Engineer: The target is a peptidase inhibitor family I36 protein from Streptomyces.

Target sequence: MRRAVHIKAAATALAGAAAFCLLKPAPAVASTAYGCDWPKVCFYLTGDDWSRRAPTAGYEDITRHFQELGPRSKGADWVFNSRNDDRALIRYTFGGRTGEVCLGPNKSLSLGAHTTVTHIKIEDSRAC

Starting nanobody, numbered sequentially like the target: QVQLVESGGGLVQAGGSLRLSCAASGRTDGILFMGWFRQAPGKEREFVAVVELSTGDTDYAHSVKGRFTISRDNAKNTVYLQMNSLKPEDTAVYYCAVLVLTRYGELYTYWGQGTQVTVSS

Folding the sequences together gives this model.
């Protein structure tokens, strides 16, 4: 009984360069500005949500028709378009009238008092 | 950077008329809507009338339809509110408002200082 392990390792001196400097390639990543992940158009119900980079809703589908906003986006104070090549048409109300604004790629929109954002349409076109 | 100059408020008897005016100056090239809101004591500011500058289309609060008329001077950024058949419940501070799309991507509302309208019985 007894396993005796006699290992005489001839230690070859390894004057190796430390292989630690794993140079990470710089990734080409899409922007995550304002907490909005590509390819979303993000909505922020309040200025506090905007300041905290905490979108309350996001939309990413290109559609033929305007989509009505849900309860976490309707009446938002801020909108950010994280897309690089697609515009977002934003419909809003002011004093009972409906307006429309085009929000280009990587642009933000703030909405003041008595404006209520109501609809979005993301389009496969960058130009406003 | 839009400046609003209001005029025309005052005291009037019930059934009377007033005409408010509001001139916008400064960076006016992004104005989308011009209009009027009002605030009575103890109440929230409420919509009265609006005109869309690109179309000339108007809208009114239900309580003022047929009595009030919003109009504009096409040569200037000036709007008027003709108030006819005034009632005591029209008593409020009237505010001119313009909605601007700024070059920085803001839908921003500029407000006038307000003008008092008082309708006595």
């Amino acid at each position: 009984m007894r396993r005796a392990v006699h290992i005489k390792a001839a230690a070859t001196a390894l004057a190796g360069a430390a292989a630690f400097c794993l140079l990470k390639p710089a990734p080409a990543v899409a922007s995550t500005a304002y907490g909005c992940d590509w390819p979303k158009v993000c909505f922020y119900l309040t200025g506090d949500d905007w300041s905290r980079r905490a979108p309350t809703a996001g939309y990413e589908d290109i559609t033929r028709h305007f989509q009505e906003l849900g309860p976490r986006s309707k009446g938002a104070d801020w909108v950010f378009n994280s897309r690089n090549d697609d515009r977002a048409l934003i419909r809003y109300t002011f004093g009972g009238r409906t307006g429309e604004v085009c929000l280009g790629p990587n642009k933000s929109l703030s909405l003041g008092a008595h404006t209520t954002v109501t609809h979005i349409k993301i389009e496969d076109s960058r130009a406003c | 950077q839009v400046q609003l100059v209001e005029s025309g408020g005052g005291l009037v008897q019930a059934g009377g008329s007033l005409r408010l005016s509001c001139a916008a100056s400064g960076r006016t090239d992004g104005i989308l809507f011009m209009g009027w809101f009002r605030q009575a004591p103890g109440k929230e500011r409420e919509f009265v009338a609006v005109v869309e500058l690109s179309t000339g289309d108007t809208d009114y609060a239900h309580s003022v339809k047929g009595r009030f008329t919003i109009s504009r001077d096409n040569a200037k950024n000036t709007v008027y509110l003709q108030m006819n058949s005034l009632k005591p419940e029209d008593t409020a501070v009237y505010y001119c408002a313009v909605l601007v799309l700024t070059r920085y991507g803001e839908l921003y509302t500029y407000w006038g200082q307000g003008t008092q309208v008082t309708v006595s019985s």

Analyst: All structures and effects on binding here come from computational prediction, not laboratory measurement.

Engineer: Should I prioritize a candidate with the binder mutations T58->Q and L101->V?

Analyst: No, predicted binding falls. Position 58 only grazes target R97 either way. In CDR3, binder L101 packs against target V101, which the shorter valine hardly reaches. Backbone hydrogen bonds to target G112 and A113 also disappear, suggesting a loosened loop.

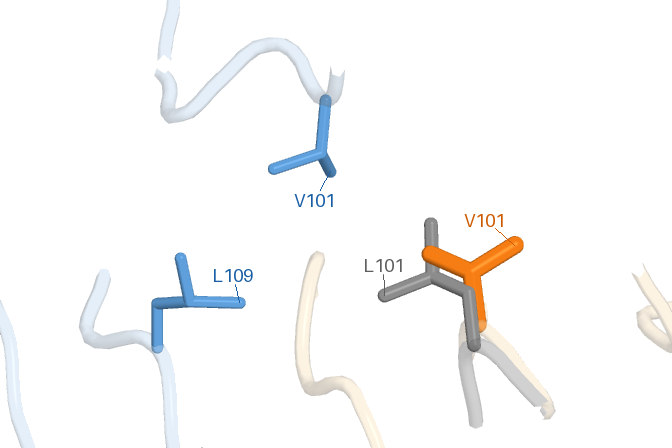
Binder L101->V near target V101 and L109, with the old side chain gray, the new one orange and target residues blue. Here and below, any dashes link polar atoms that lie close in one sampled model; some don't hold up in repeat predictions, and the text doesn't count them.

Engineer: Is E52->Q with L99->P an upgrade or a downgrade?

Analyst: A predicted upgrade, so this becomes the parent sequence. In CDR2, Q52 replaces a salt bridge to target R97 with a hydrogen bond. In CDR3, P99 keeps leucine's contact with target F94 but gives up Y92 and T115, while binder L107 picks up T115. Proline may steady the loop, though either mutation could be responsible.

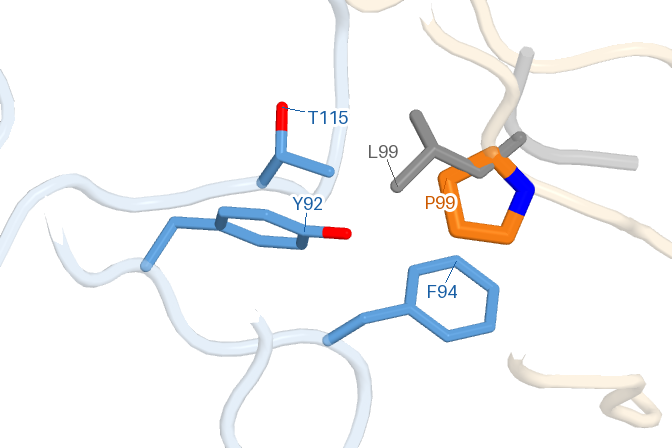
Binder L99->P near target Y92, F94 and T115.

Engineer: Do F33->L, D59->H and L107->I impair binding?

Analyst: Yes, in the prediction. F33 in CDR1 spreads across target Y92, F94 and R97 through G99; leucine loses Y92 and G99. H59 leans on target R97, whose salt bridge to binder D57 disappears. I107 keeps leucine's contacts and adds target L109, so losing the broad aromatic ring is a plausible cost.

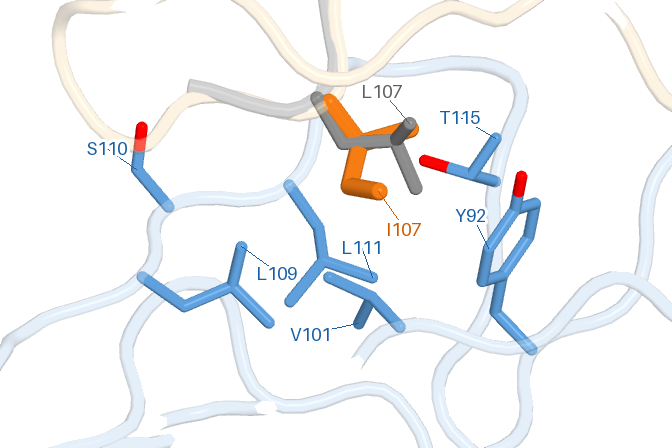
Binder L107->I among target Y92, V101, L109, S110, L111 and T115.

Engineer: Is E106->H, L107->I and T109->L worth prioritizing?

Analyst: No, expected binding drops sharply. H106 gains packing on target W78 and a hydrogen bond to S110, while I107 exchanges target T115 for L109. Binder L109 rests against target F94 and H114 but cannot make threonine's hydrogen bond to the A113 backbone. These trades don't readily explain so large a drop.

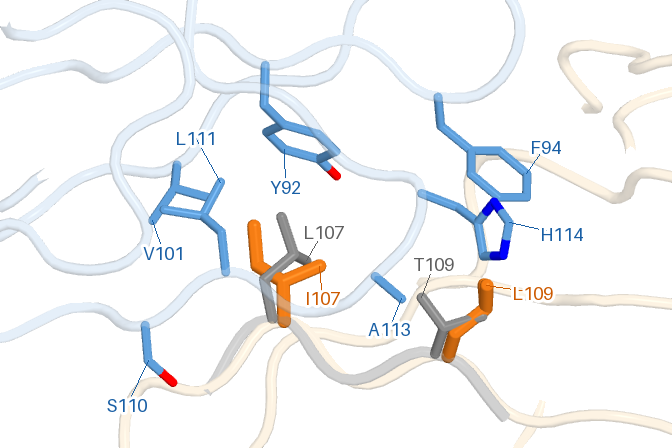
Binder L107->I and T109->L near target Y92, F94, S110, L111, A113 and H114.

Engineer: Upgrade or downgrade for D57->L with G105->N?

Analyst: An upgrade in modelled binding, and both mutations join the parent sequence. L57 still lies against target R97, without the salt bridge. N105 retains glycine's backbone pairing with target S110 and adds a hydrogen bond to the S108 backbone. That may fasten CDR3 to the strand, although neither mutation appears alone.

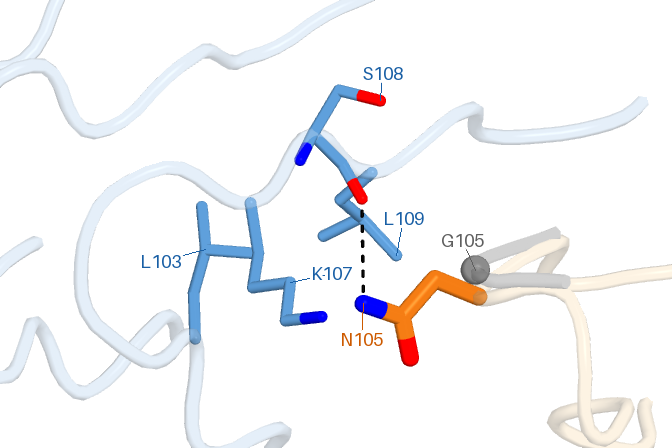
Binder G105->N near target L103, K107, S108 and L109.

Engineer: Does combining D29->S, Y108->K and T109->V hurt binding?

Analyst: No, predicted binding improves, and all three carry forward. Binder positions 29 and 108 have no persistent target contact before or after. V109 trades the hydrogen bond to target A113 for packing on F94. A compact nonpolar group may suit that ring, but the other mutations could contribute indirectly.

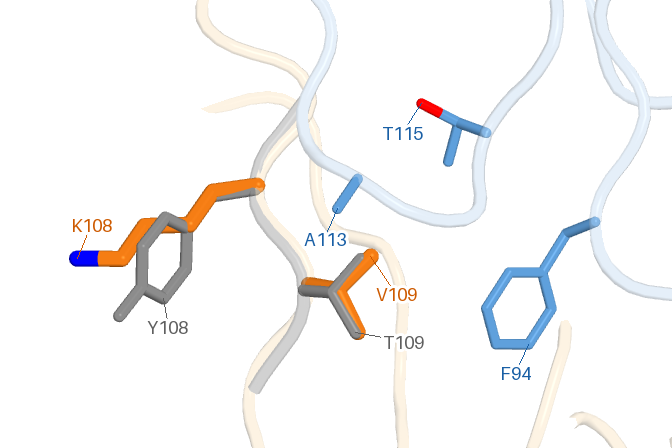
Binder T109->V and Y108->K near target F94, A113 and T115.

Engineer: Should I prioritize L57->T, L101->V and L107->F?

Analyst: No, computed binding is much weaker. T57 still contacts target R97, but the shortened residue 101 again scarcely reaches target V101. F107 touches more nonpolar side chains yet loses leucine's backbone hydrogen bonds to target S110 and G112. Binder N105 loses its bonds too, so the ring may be prying CDR3 off the strand.

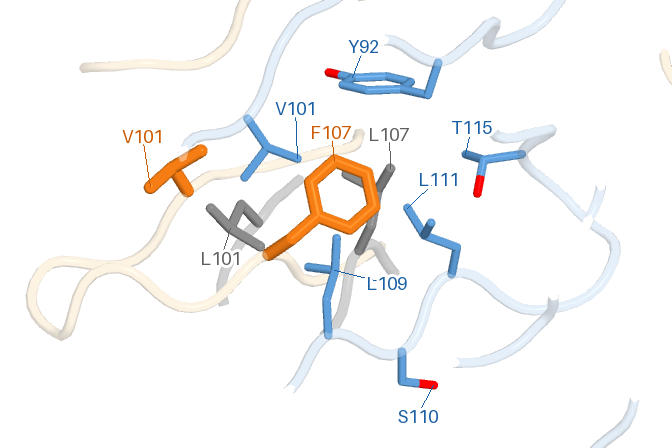
Binder L107->F and L101->V near target Y92, V101, L109, S110, L111 and T115.

Engineer: Is G35->I, T58->D and D59->N an upgrade or a downgrade?

Analyst: A large predicted downgrade. I35 presses on target F94, which glycine only brushes, while binder F33 and V50 lose that ring, perhaps crowded out. D58 loses its faint touch on target R97, and N59 leaves target G96 and merely skims R97.

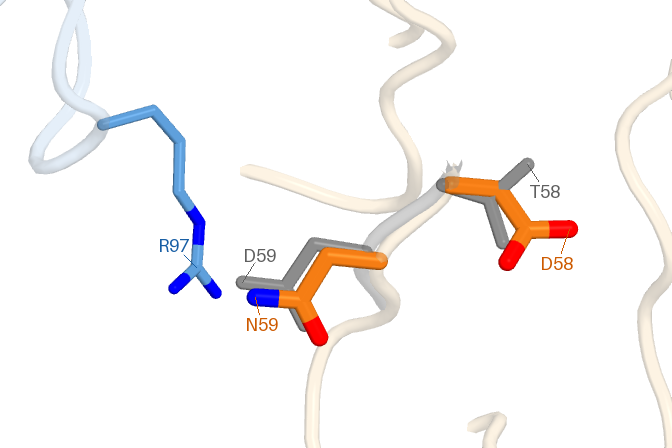
Binder D59->N and T58->D near target R97, with the parent laid onto the new pose.

Engineer: Do F33->I and G35->D impair binding?

Analyst: Yes, severely, according to the prediction. I33 gives up phenylalanine's broad contact, retaining only a glancing touch on target R97. D35 packs against target F94 and forms a salt bridge with R97, but the pose shifts and binder V50 again loses F94. Position 35 may have no room for a side chain.

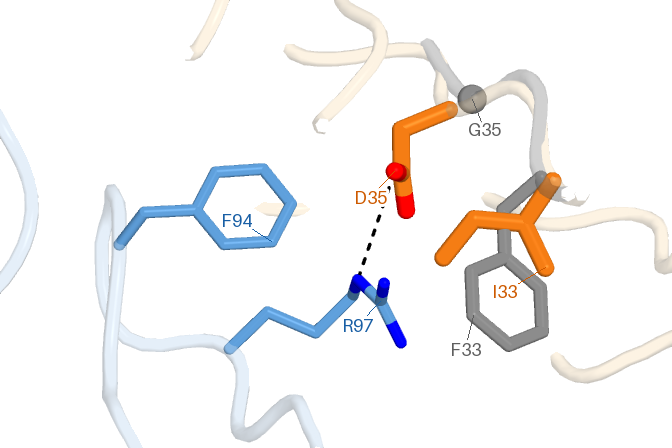
Binder F33->I and G35->D near target F94 and R97, with the parent laid onto the new pose.

Engineer: Would you prioritize L101->Y with E106->D?

Analyst: No, expected binding declines. Y101 keeps the contact with target V101, adds L109 and hydrogen-bonds to the C102 backbone. D106 bonds to target S110, which glutamate hardly touches. However, binder N105 loses its bond to target S108, so the additions may disturb the loop's fit.

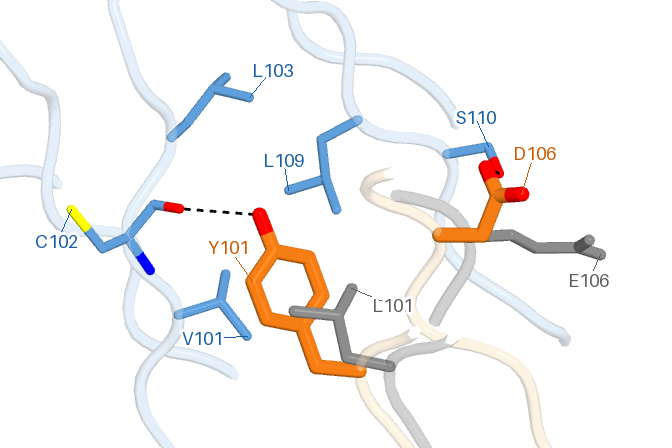
Binder L101->Y and E106->D near target V101, C102, L103, L109 and S110.

Engineer: Which way does F33->L with P99->V go?

Analyst: It is a steep downgrade in modelled binding. L33 holds target Y92 and F94 but loses R97 through G99, while V99 adds Y92 to proline's F94 contact. Binder F37 leaves target H114, F47 leaves G95 and V50 leaves F94, suggesting the whole face settles differently.

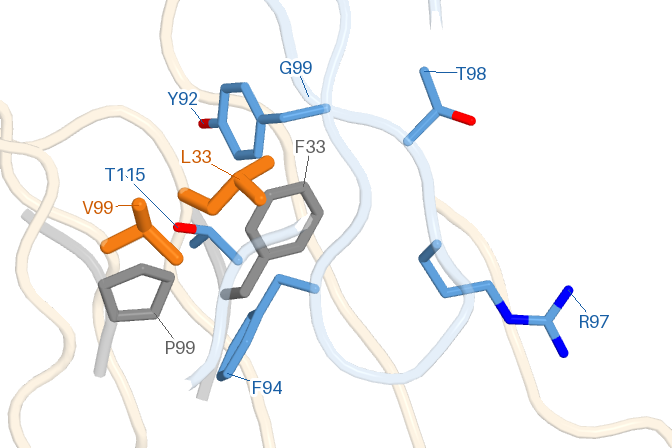
Binder F33->L and P99->V near target Y92, F94, R97, T98, G99 and T115.

Engineer: Do L57->G and P99->L weaken binding?

Analyst: No, predicted binding is about level, and the parent sequence stays. G57 largely releases target R97, but binder T55 and D59 engage it instead. L99 regains target Y92 and T115 as binder L107 loses T115. Neighbors seem to compensate, and proline is evidently not essential.

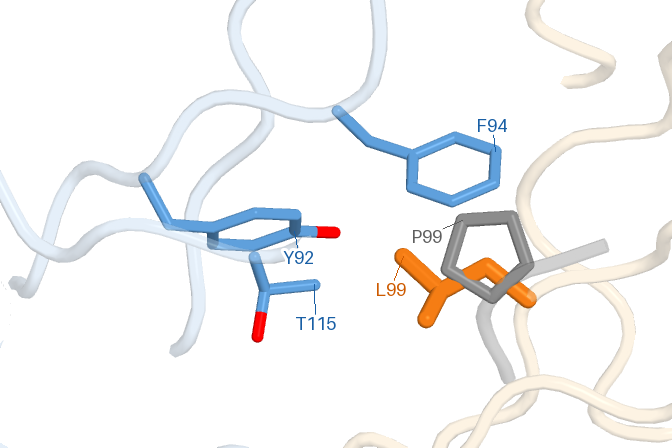
Binder P99->L near target Y92, F94 and T115.

Engineer: Should D59->N, P99->F and E106->D be a priority?

Analyst: No, computed binding falls steeply. N59 moves from target G96 to R97 and the G95 backbone, and D106 bonds to target S110. F99 reaches the same target residues as leucine does, while binder F33 loses T98 and G99 and V50 loses R97. The ring may be too bulky, but both accompanying mutations also occur in other unfavorable candidates.

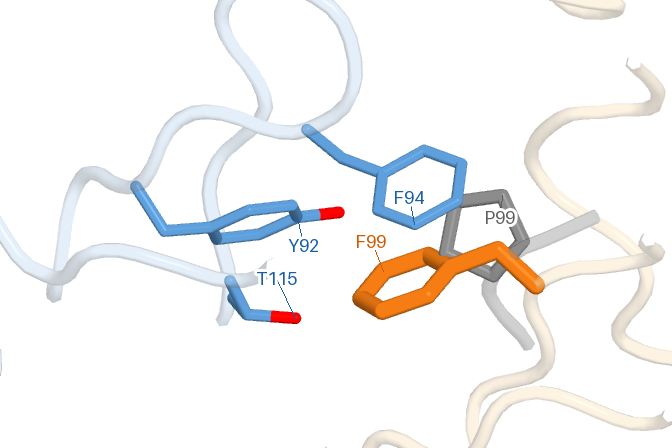
Binder P99->F near target Y92, F94 and T115.

Engineer: Is Q52->Y with L107->F an upgrade or a downgrade?

Analyst: A major predicted downgrade, with no reliable pose from which to read new contacts. In the parent sequence, Q52 hydrogen-bonds to target R97, and L107 sits against target Y92, L111 and T115. Larger rings may not fit, but that is conjecture.

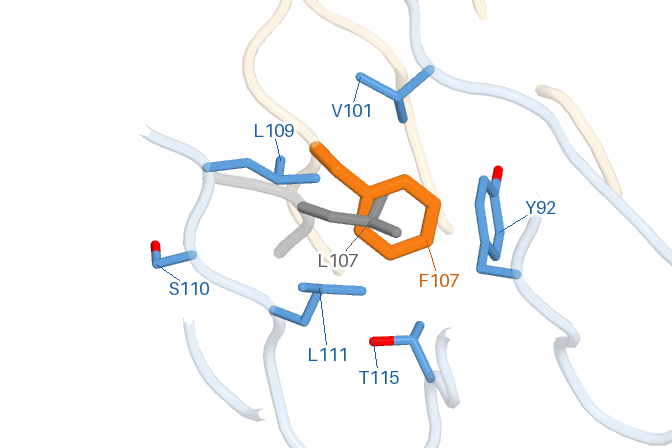
Binder L107->F near target Y92, V101, L109, S110, L111 and T115, with the variant laid onto the parent's pose.

Engineer: Do D59->E and V98->D impair binding?

Analyst: Yes, modelled binding weakens. The longer E59 keeps target G96 and also reaches R97. Binder V98 has no lasting target contact, and aspartate only grazes target F94. The contacts don't explain the loss, though a charge at the base of CDR3 might unsettle the loop.

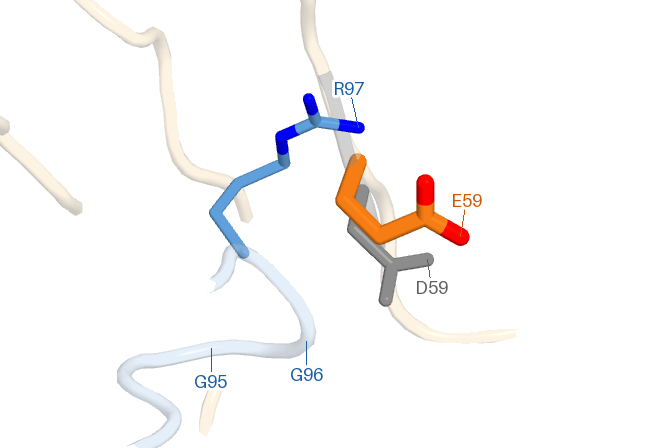
Binder D59->E near target G95, G96 and R97.

Engineer: Which design comes out best overall?

Analyst: The parent sequence carrying D29->S, E52->Q, D57->L, L99->P, G105->N, Y108->K and T109->V. It is predicted to bind far better than the starting nanobody, with a confidently modelled interface.

Final sequence: QVQLVESGGGLVQAGGSLRLSCAASGRTSGILFMGWFRQAPGKEREFVAVVQLSTGLTDYAHSVKGRFTISRDNAKNTVYLQMNSLKPEDTAVYYCAVPVLTRYNELKVYWGQGTQVTVSS

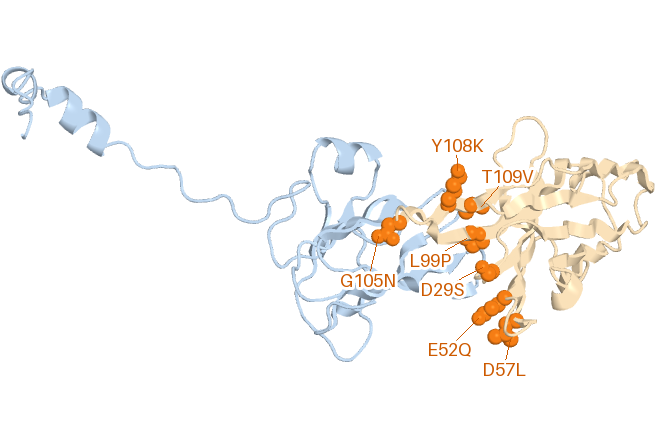
The final complex, with the target pale blue, the binder pale orange and the side chains that differ from the start as orange spheres.

Engineer: What does this target want from a binder?

Analyst: The predictions favor nonpolar cover around target Y92 and F94: a broad aromatic at binder 33, supported by F37, V50, V109 and proline or leucine at 99, with glycine leaving room at 35. Framework F47 meets target G95, and F37 and W111 meet H114. Target R97 needs no salt bridge; binder Q52 and L57 serve, with D59 nearby on target G96.

They also favor CDR3 backbone pairing with target S110 and G112, with binder N105 bonding to target S108 and leucines at binder 101 and 107 supplying the packing.

They disfavor candidates that shrink binder 33, fill 35, resize 101, put a ring at 107 or add charge at 98, though these mutations always come with others. Extra contacts are best avoided when they cost the existing fit around target F94 or along the S108 to S110 strand.